# Reading mutations at an antibody–glutaredoxin interface

The target was a glutaredoxin family protein from Sporosarcina.

Target sequence: MTPQATVYVSSTCTYCTMMTNYLDEQKISYETVNISLDQEAGKRLVKTTGQMGVPQTKLKDVWILGFDPEGVQKALHGEAQ

Starting antibody Fv: VH: QVQLQQSGPRLVRPSQTLSLTCAISGDSSPDDIYFYSWIRQSPSRGLEWLGRTADDPDYKNDYAVSVKSRITVNPDTSRNQFTLQLNSVTPEDTALYYCARTTAIITPEKEEIKFYWGQGTLVTVSS VL: QSALTQPASVSGSPGQSITISCTGTSSGVKNLGFVNWYQQHPDKAPKVLLYEDSKRASGVSSRFSGSKSGNTASLTISGLQAEDQADYHCSSYSPSLGEVFGGGTKLTVL

Backbone model:
Amino acid sequence: MTPQATVYVSSTCTYCTMMTNYLDEQKISYETVNISLDQEAGKRLVKTTGQMGVPQTKLKDVWILGFDPEGVQKALHGEAQ
Amino acid sequence: QVQLQQSGPRLVRPSQTLSLTCAISGDSSPDDIYFYSWIRQSPSRGLEWLGRTADDPDYKNDYAVSVKSRITVNPDTSRNQFTLQLNSVTPEDTALYYCARTTAIITPEKEEIKFYWGQGTLVTVSS
Amino acid sequence: QSALTQPASVSGSPGQSITISCTGTSSGVKNLGFVNWYQQHPDKAPKVLLYEDSKRASGVSSRFSGSKSGNTASLTISGLQAEDQADYHCSSYSPSLGEVFGGGTKLTVL
């Protein structure tokens, strides 16, 4: 089954851990992509969102930038573009 | 040493198209990711991002909602330049216009962004 | 009504630390994304100080630091110097609004 979210992370990222902990607490399934280890995924991310920072989370076709629990809840419950 | 040099008219009449060019000199790396942006500044609106493009032909340009219907930002890699075209201008488009280049460096060892700005072009829209 | 709220002015004496806030608004940026900070001296282009909330741009003094908590980002300048007198702007990227700037803060060094 496809996870609900994809979380783009780097090897040294405190806010990334905070975001994945939050998704765990909310029972939201996710996969991670480490852009420090997967350079091509990192380049595609930047080309897609225009943002280089991490975490970036795609959930229900909505992008959530940084550690943003409110953004997660908006994406789960409606359009938040 | 990277430098951005702006050119274009300083006076544009209402309803006409404002066109500005930003020429880039200095080194570039084919492995880096480049974004090209236009930002303007006025006393009434402060700093206002207008839009962004990239060298990648598949990149979908991103534009501020307030100008999206009137703006085009294009790279011109053959001349190491990028341009702003803003159609149907009004006096509210009077501002100091800046061009900027952002260089994203992504490697296993580091992630870094380098920033370069032009010095600005004051454009007056008046009849 | 700015999409991001900054104090209009702050002041400090040489050697002090000061902090400038940047807060999302219910009518603008409700959720801060990655925050950049810019320094702008009179008649000059903005210069990026910090990006991605707290990363210093190349050549920027470690006296400049950034943080973000909840919907407020902060720029802290320690060891205040006369040349720090300038306007300071924040920005945040929002998928719905694009890149959005605060109204700016004038720092006066006495």
């Amino acid at each position: 089954m496809t996870p609900q979210a994809t979380v783009y992370v780097s090897s040294t990222c405190t806010y990334c851990t905070m975001m994945t902990n939050y998704l765990d607490e909310q029972k939201i399934s996710y996969e991670t992509v480490n852009i420090s280890l997967d350079q091509e995924a990192g380049k595609r991310l930047v080309k897609t969102t225009g943002q280089m920072g991490v975490p970036q989370t795609k959930l229900k076709d909505v992008w959530i930038l940084g550690f943003d629990p409110e953004g997660v809840q908006k994406a789960l419950h409606g359009e938040a573009q | 040493q990277v430098q951005l040099q702006q050119s274009g008219p300083r006076l544009v009449r209402p309803s006409q198209t404002l066109s500005l060019t930003c020429a880039i000199s200095g080194d570039s790396s084919p492995d880096d990711i480049y974004f090209y942006s236009w930002i303007r500044q006025s006393p009434s609106r402060g700093l206002e991002w207008l839009g962004r493009t990239a060298d990648d032909p598949d990149y979908k340009n991103d534009y501020a909602v307030s100008v999206k219907s009137r703006i085009t930002v294009n790279p011109d890699t053959s001349r190491n330049q990028f341009t702003l075209q803003l159609n149907s201008v009004t006096p509210e488009d009077t501002a100091l216009y800046y061009c900027a280049r952002t260089t994203a460096i992504i490697t296993p060892e580091k992630e870094e962004i380098k920033f370069y700005w032009g010095q600005g072009t004051l454009v007056t829209v008046s009849s | 009504q700015s999409a991001l709220t900054q104090p209009a002015s702050v002041s400090g004496s040489p050697g002090q630390s000061i902090t400038i806030s940047c807060t999302g608004t219910s009518s603008g940026v409700k959720n801060l994304g990655f925050v950049n900070w810019y320094q702008q001296h009179p008649d000059k282009a903005p210069k990026v100080l910090l990006y991605e909330d707290s990363k210093r741009a190349s050549g920027v003094s470690s006296r400049f630091s950034g943080s973000k908590s909840g919907n407020t980002a902060s720029l802290t300048i320690s060891g205040l110097q006369a040349e720090d007198q300038a306007d300071y702007h924040c920005s945040s990227y929002s998928p719905s609004l694009g890149e959005v700037f605060g109204g700016g803060t004038k720092l006066t060094v006495l």

The site included a target helix bearing Lys43 and Val46, the loop from Gly50 to Pro55, and the stretch around Leu65. Numbering runs sequentially along each chain, without an antibody scheme. All structures were predicted, and the binding outcomes were computed from them, not measured.

## 1. Heavy-chain I33D and E111Q

Heavy-chain Ile33 rested on target Lys43 and Val46, and heavy-chain Glu111 on Met52. Carrying both mutations, the binder was predicted to be severely impaired relative to the start, which remained the current lead.

Asp33 formed a salt bridge with Lys43 but lost Val46, Gln111 left Met52, and the pose shifted. Lost nonpolar contact may have outweighed the new charge pair.

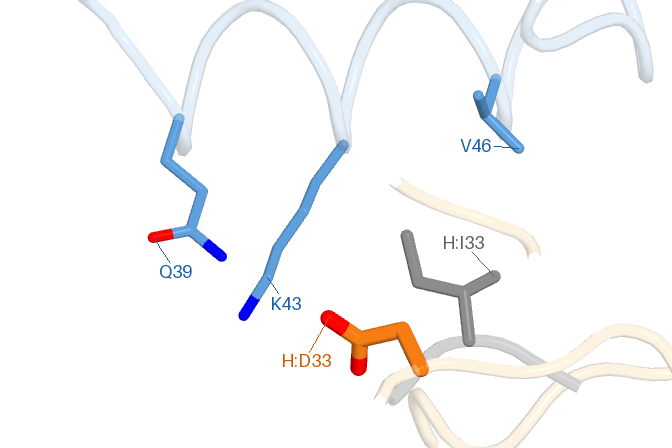
Heavy-chain I33D, with the old side chain gray, the new one orange, and target Gln39, Lys43 and Val46 blue. Throughout, dashed lines are the polar contacts of just the one model drawn; the discussion ignores those that don't recur across predictions.

## 2. Heavy-chain D31Y and F35V

Heavy-chain Asp31 grazed target Lys43, while heavy-chain Phe35 covered Val46 and Gly50. The target was expected to be bound worse by this mutant than by the current lead.

Tyr31 made only faint contact, and Val35 met Met52 instead. Valine was perhaps too short to reach the original patch.

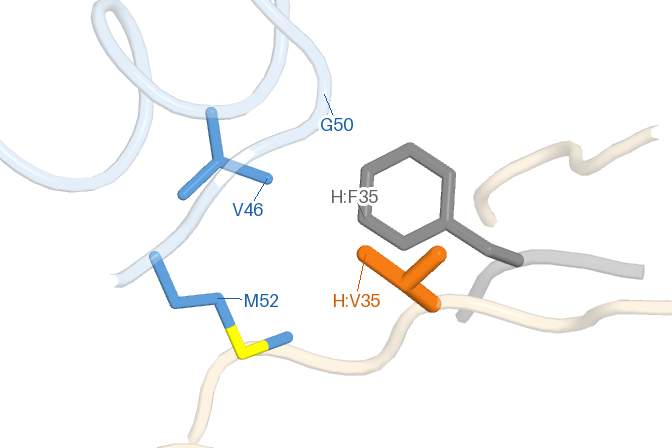
Heavy-chain F35V with target Val46, Gly50 and Met52.

## 3. Light-chain G33A

Light-chain Gly33 scarcely reached target Leu65. Following G33A, predicted binding was enhanced, and this mutant became the current lead.

Ala33 settled against Leu65, suggesting that its methyl group filled a small hydrophobic gap.

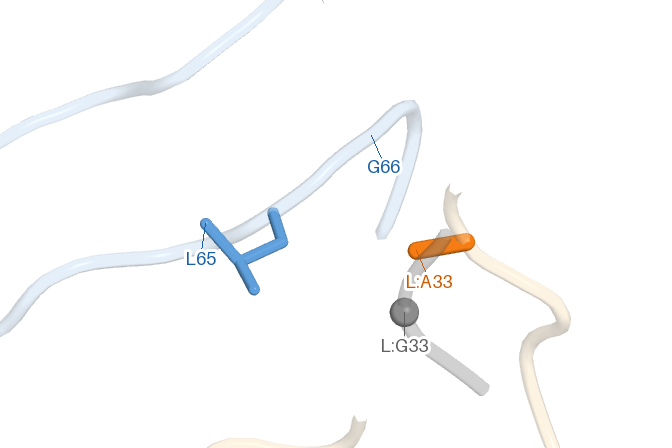
Light-chain G33A with target Leu65 and Gly66.

## 4. Light-chain E52R

Light-chain Glu52 lay against target Gly53 and hydrogen-bonded to its backbone. Relative to the current lead, E52R was predicted to bind worse.

Arg52 kept the contact without the bond. A long, positive side chain may suit this loop poorly.

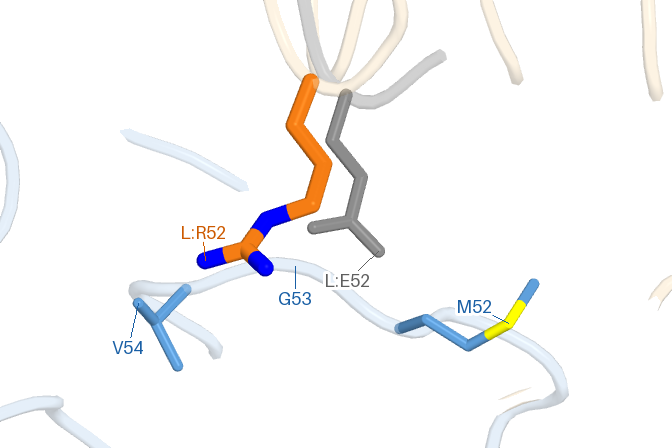
Light-chain E52R with target Met52, Gly53 and Val54.

## 5. Light-chain N31R and E52W

Light-chain Asn31 touched target Asp68 and hydrogen-bonded to the backbone of Leu65 and Phe67, while light-chain Glu52 bonded to Gly53. The mutant's computed affinity was similar to the current lead's, and it was set aside.

In a shifted pose, Arg31 formed salt bridges with target Asp68 and Glu70 but approached the like-charged Lys74. Trp52 covered target Met52 and Gly53. New contacts plausibly just offset the lost bonds.

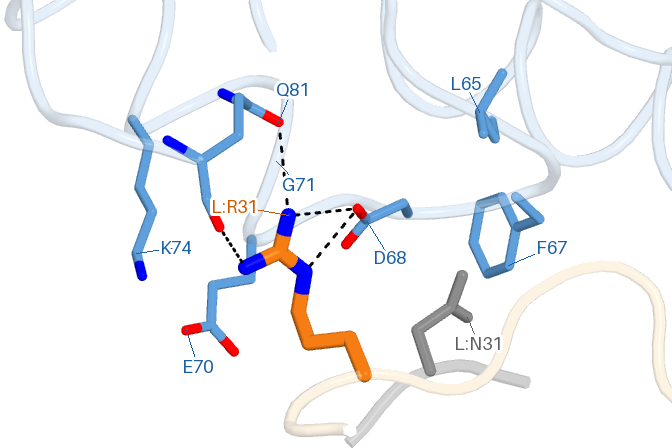
Light-chain N31R with target Asp68, Glu70 and Lys74.

## 6. Heavy-chain I106M and light-chain F34Y

Heavy-chain Ile106 contacted target Gln39, Lys43 and Met52; light-chain Phe34 nestled among Gln51, Gly53, Val54, Gln56 and Leu65. Introduced into the current lead, the pair produced a loss in predicted binding.

Met106 traded Gln39 for Gly42 and Val46. Tyr34 lost Gln56 but hydrogen-bonded to the target backbone at Pro55 and Gly66. Burying a hydroxyl may have cost more than those bonds repaid, though either mutation could be responsible.

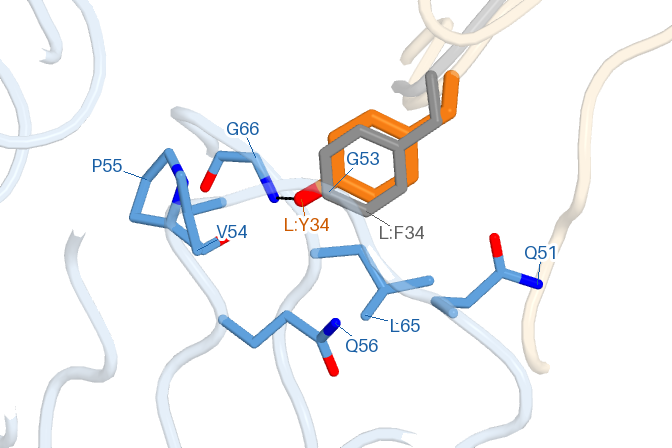
Light-chain F34Y with target Pro55, Gln56 and Gly66.

## 7. Heavy-chain F35L

Heavy-chain Phe35 sat against target Val46 and Gly50. Carrying F35L, the binder was essentially unchanged in modelled binding, so the current lead stood.

Leu35 kept both contacts, suggesting that hydrophobic reach mattered more than aromaticity.

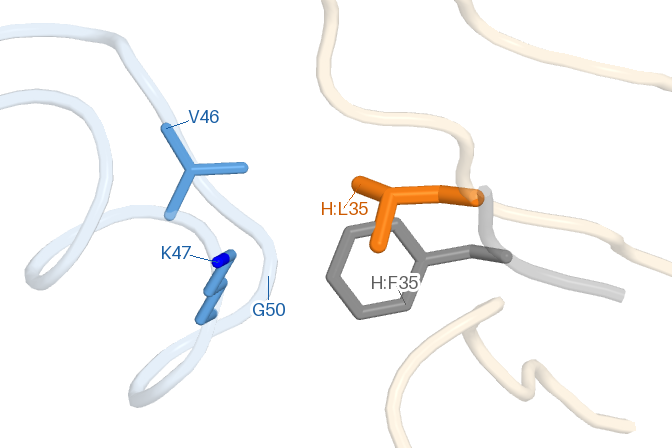
Heavy-chain F35L with target Val46, Lys47 and Gly50.

## 8. Light-chain P95Y

Light-chain Pro95 brushed target Trp63 and Leu65. Following P95Y, the target was expected to be bound about as well as before, and proline stayed.

Tyr95 only skimmed Trp63, so the larger ring apparently found little to grip.

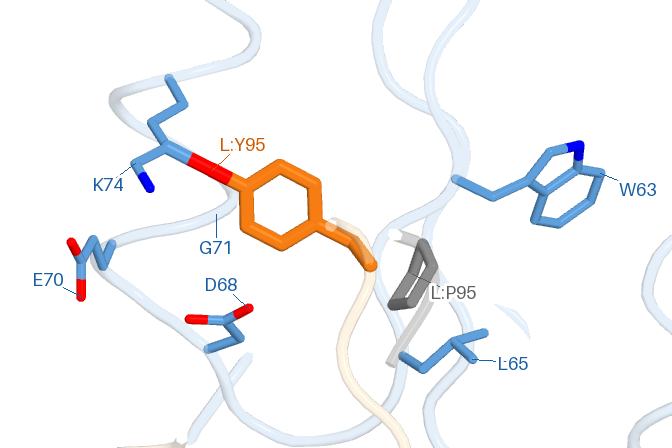
Light-chain P95Y with target Trp63 and Leu65.

## 9. Light-chain K30H and E52F

Light-chain Lys30 formed a salt bridge with target Glu70, and light-chain Glu52 bonded to Gly53. Following these mutations, predicted binding was reduced.

His30 had no lasting contact, while Phe52 leaned on target Met52 and Gly53. That packing probably could not replace both polar interactions.

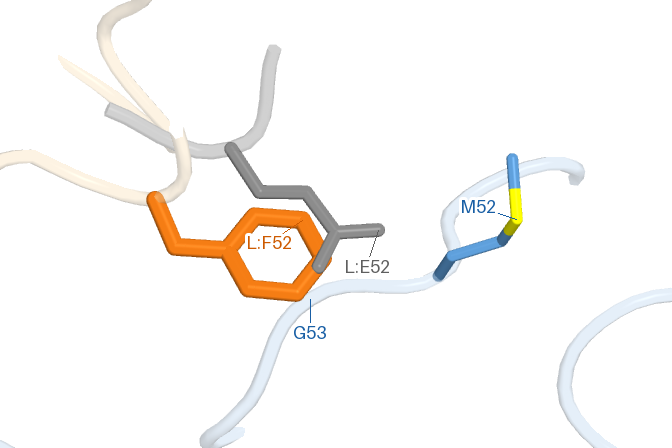
Light-chain E52F with target Met52 and Gly53.

## 10. Heavy-chain E111D and light-chain Y93W

Heavy-chain Glu111 grazed target Ile35, Ser36 and Met52; light-chain Tyr93 pressed against Gln51 and Leu65. Relative to the current lead, this mutant was predicted to bind far worse.

Asp111 remained peripheral and Trp93 lost Leu65. The pose shifted, pulling heavy-chain Ile33 off target Val46 and Lys47. Tryptophan's bulk was a possible cause, but was not tested alone.

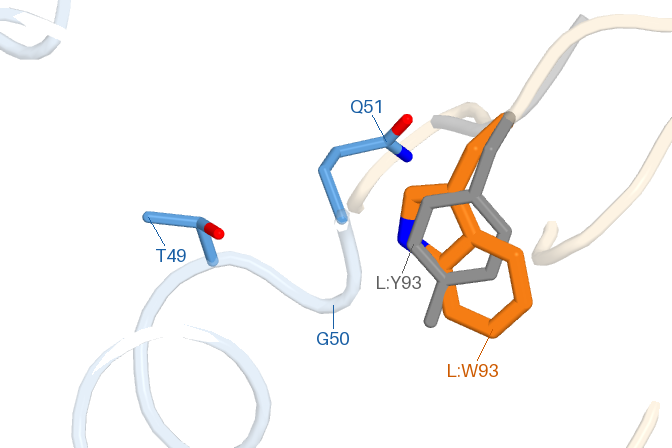
Light-chain Y93W with target Thr49, Gly50 and Gln51, the old binder laid onto the new pose.

## 11. Heavy-chain R52S and light-chain E52S

Heavy-chain Arg52 lightly touched target Thr49, Gly50 and Gln51; light-chain Glu52 bonded to Gly53. Computed affinity was similar to the current lead's, and neither mutation was kept.

The heavy-chain serine made no stable contact, and the light-chain serine hardly reached Gly53. The Gly53 hydrogen bond therefore seemed dispensable, at least in this pairing.

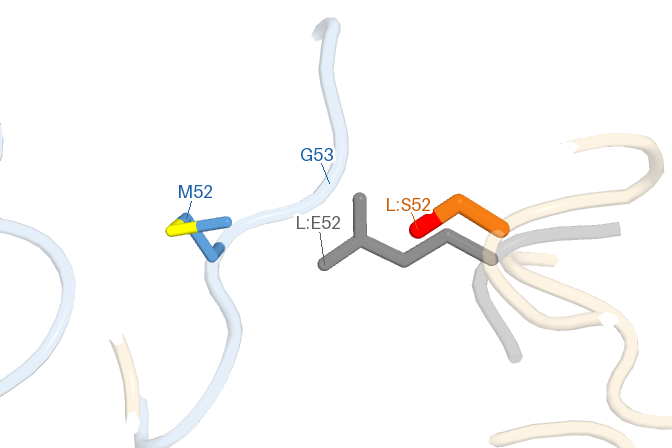
Light-chain E52S with target Met52 and Gly53.

## 12. Heavy-chain F35W and light-chain N31I

Heavy-chain Phe35 covered target Val46 and Gly50; light-chain Asn31 bonded to the Leu65 and Phe67 backbone. Introduced into the current lead, the pair weakened predicted binding.

Trp35 kept only Val46, Ile31 disengaged, and a shifted pose lifted heavy-chain Ile33 off the helix. An oversized ring, the lost hydrogen bonds, or both could account for this.

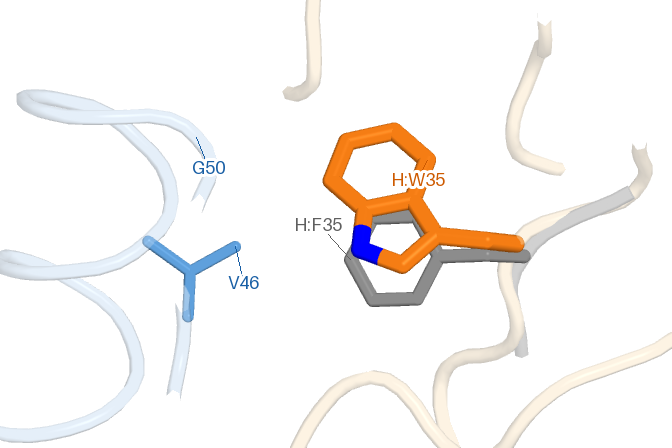
Heavy-chain F35W with target Val46 and Gly50, the old binder laid onto the new pose.

## 13. Heavy-chain A54Q and A104F

Heavy-chain Ala54 had no consistent contact, and heavy-chain Ala104 just reached target Val46 and Met52. Carrying both mutations, the binder improved in predicted binding and became the current lead.

Gln54 hydrogen-bonded to the target's Lys47 backbone, while Phe104 spread across Val46, Gly50, Gln51 and Met52. Both likely filled unused space, though their contributions could not be separated.

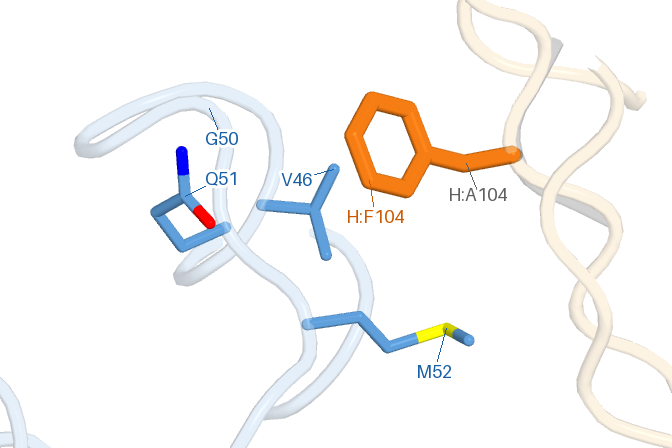
Heavy-chain A104F with target Val46, Gly50, Gln51 and Met52.

## 14. Light-chain K30H and P95H

Light-chain Lys30 paired with target Glu70, and light-chain Pro95 now rested on Trp63 and Leu65. The target was expected to be bound about as well as by the current lead, which was retained.

His30 touched Glu70 without a salt bridge, and His95 kept only Trp63. Neither lost interaction appeared essential.

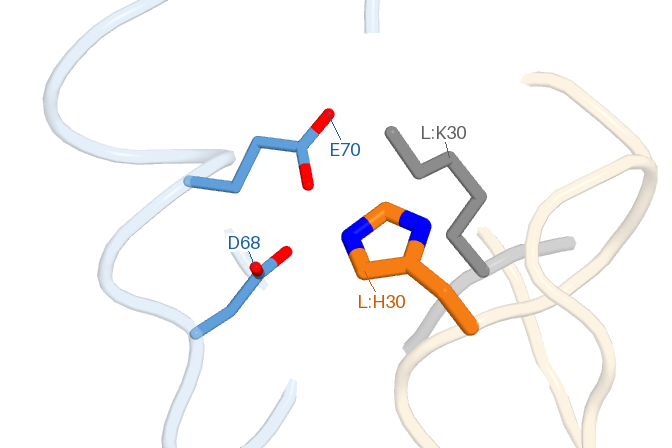
Light-chain K30H with target Asp68 and Glu70.

## 15. Heavy-chain R52H and light-chain G28D

Heavy-chain Arg52 now hydrogen-bonded to the target's Thr49 backbone; light-chain Gly28 had no regular partner. Following both mutations, modelled binding was enhanced, making this the current lead.

His52 lost the bond, and Asp28 only grazed target Lys74. Light-chain Ser27 and Asn31 gained hydrogen bonds to Lys74 and the Leu65 backbone, respectively. Charge attraction may have helped, but the mutated residues' own contacts did not explain the gain.

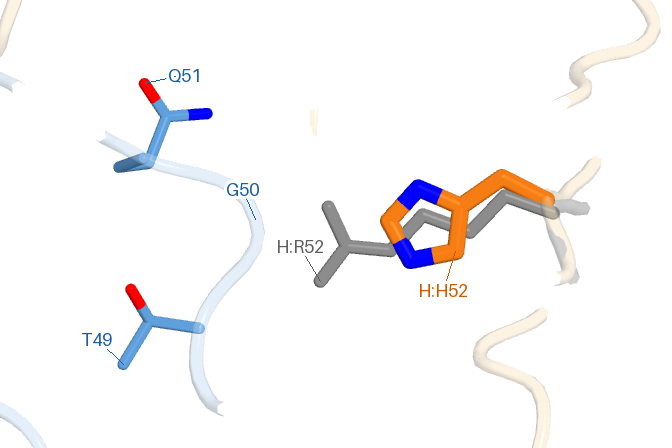
Heavy-chain R52H with target Thr49, Gly50 and Gln51.

## 16. Heavy-chain F104Y and light-chain F34L

Heavy-chain Phe104 covered target Val46 and Gly50 through Met52; light-chain Phe34 spanned the Gly53 loop, Gln56, Leu65 and Gly66. Relative to the current lead, the mutant was predicted to bind worse.

Tyr104 bonded to the Gly50 backbone but lost Gln51, and Leu34 held only Gln51 and Gly53. Reduced packing at either position was the likely cost.

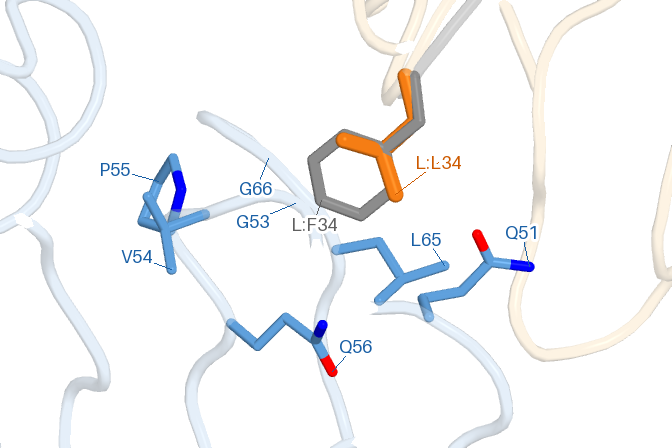
Light-chain F34L with target Gln51, Gly53, Val54 and Leu65.

## The resulting design and what the target favors

Mutant 15 ranked best, with predicted binding far better than the start's. It carried heavy-chain R52H, A54Q and A104F, and light-chain G28D and G33A.

Final sequence: VH: QVQLQQSGPRLVRPSQTLSLTCAISGDSSPDDIYFYSWIRQSPSRGLEWLGHTQDDPDYKNDYAVSVKSRITVNPDTSRNQFTLQLNSVTPEDTALYYCARTTFIITPEKEEIKFYWGQGTLVTVSS VL: QSALTQPASVSGSPGQSITISCTGTSSDVKNLAFVNWYQQHPDKAPKVLLYEDSKRASGVSSRFSGSKSGNTASLTISGLQAEDQADYHCSSYSPSLGEVFGGGTKLTVL

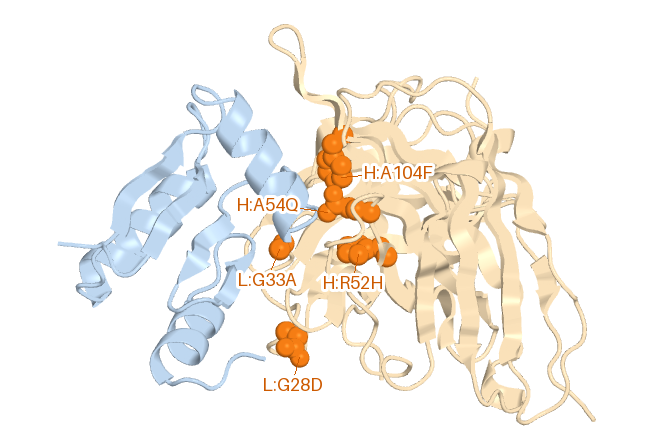
The final complex, with the target pale blue, the binder pale orange, and side chains differing from the start as orange spheres.

The predictions favor hydrophobic cover from target Val46 to Met52: isoleucine at heavy-chain 33, phenylalanine or leucine at 35, and phenylalanine at 104, accompanied by a backbone-bonding glutamine at 54. On the light chain, they favor Ala33 against target Leu65, Phe34 across the Gly53 loop, Tyr93 on Gln51, and polar residues facing Asp68, Glu70 and Lys74. Only G33A was isolated as a gain; most other preferences rest on paired mutations.

The predictions disfavor arginine at light-chain 52. Less certainly, they argue against aspartate at heavy-chain 33, valine or tryptophan at heavy-chain 35, isoleucine at light-chain 31, tryptophan at light-chain 93, and tyrosine or leucine at light-chain 34. Overall, they favor filling gaps while preserving existing packing, since an added hydrogen bond or salt bridge did not reliably improve computed binding.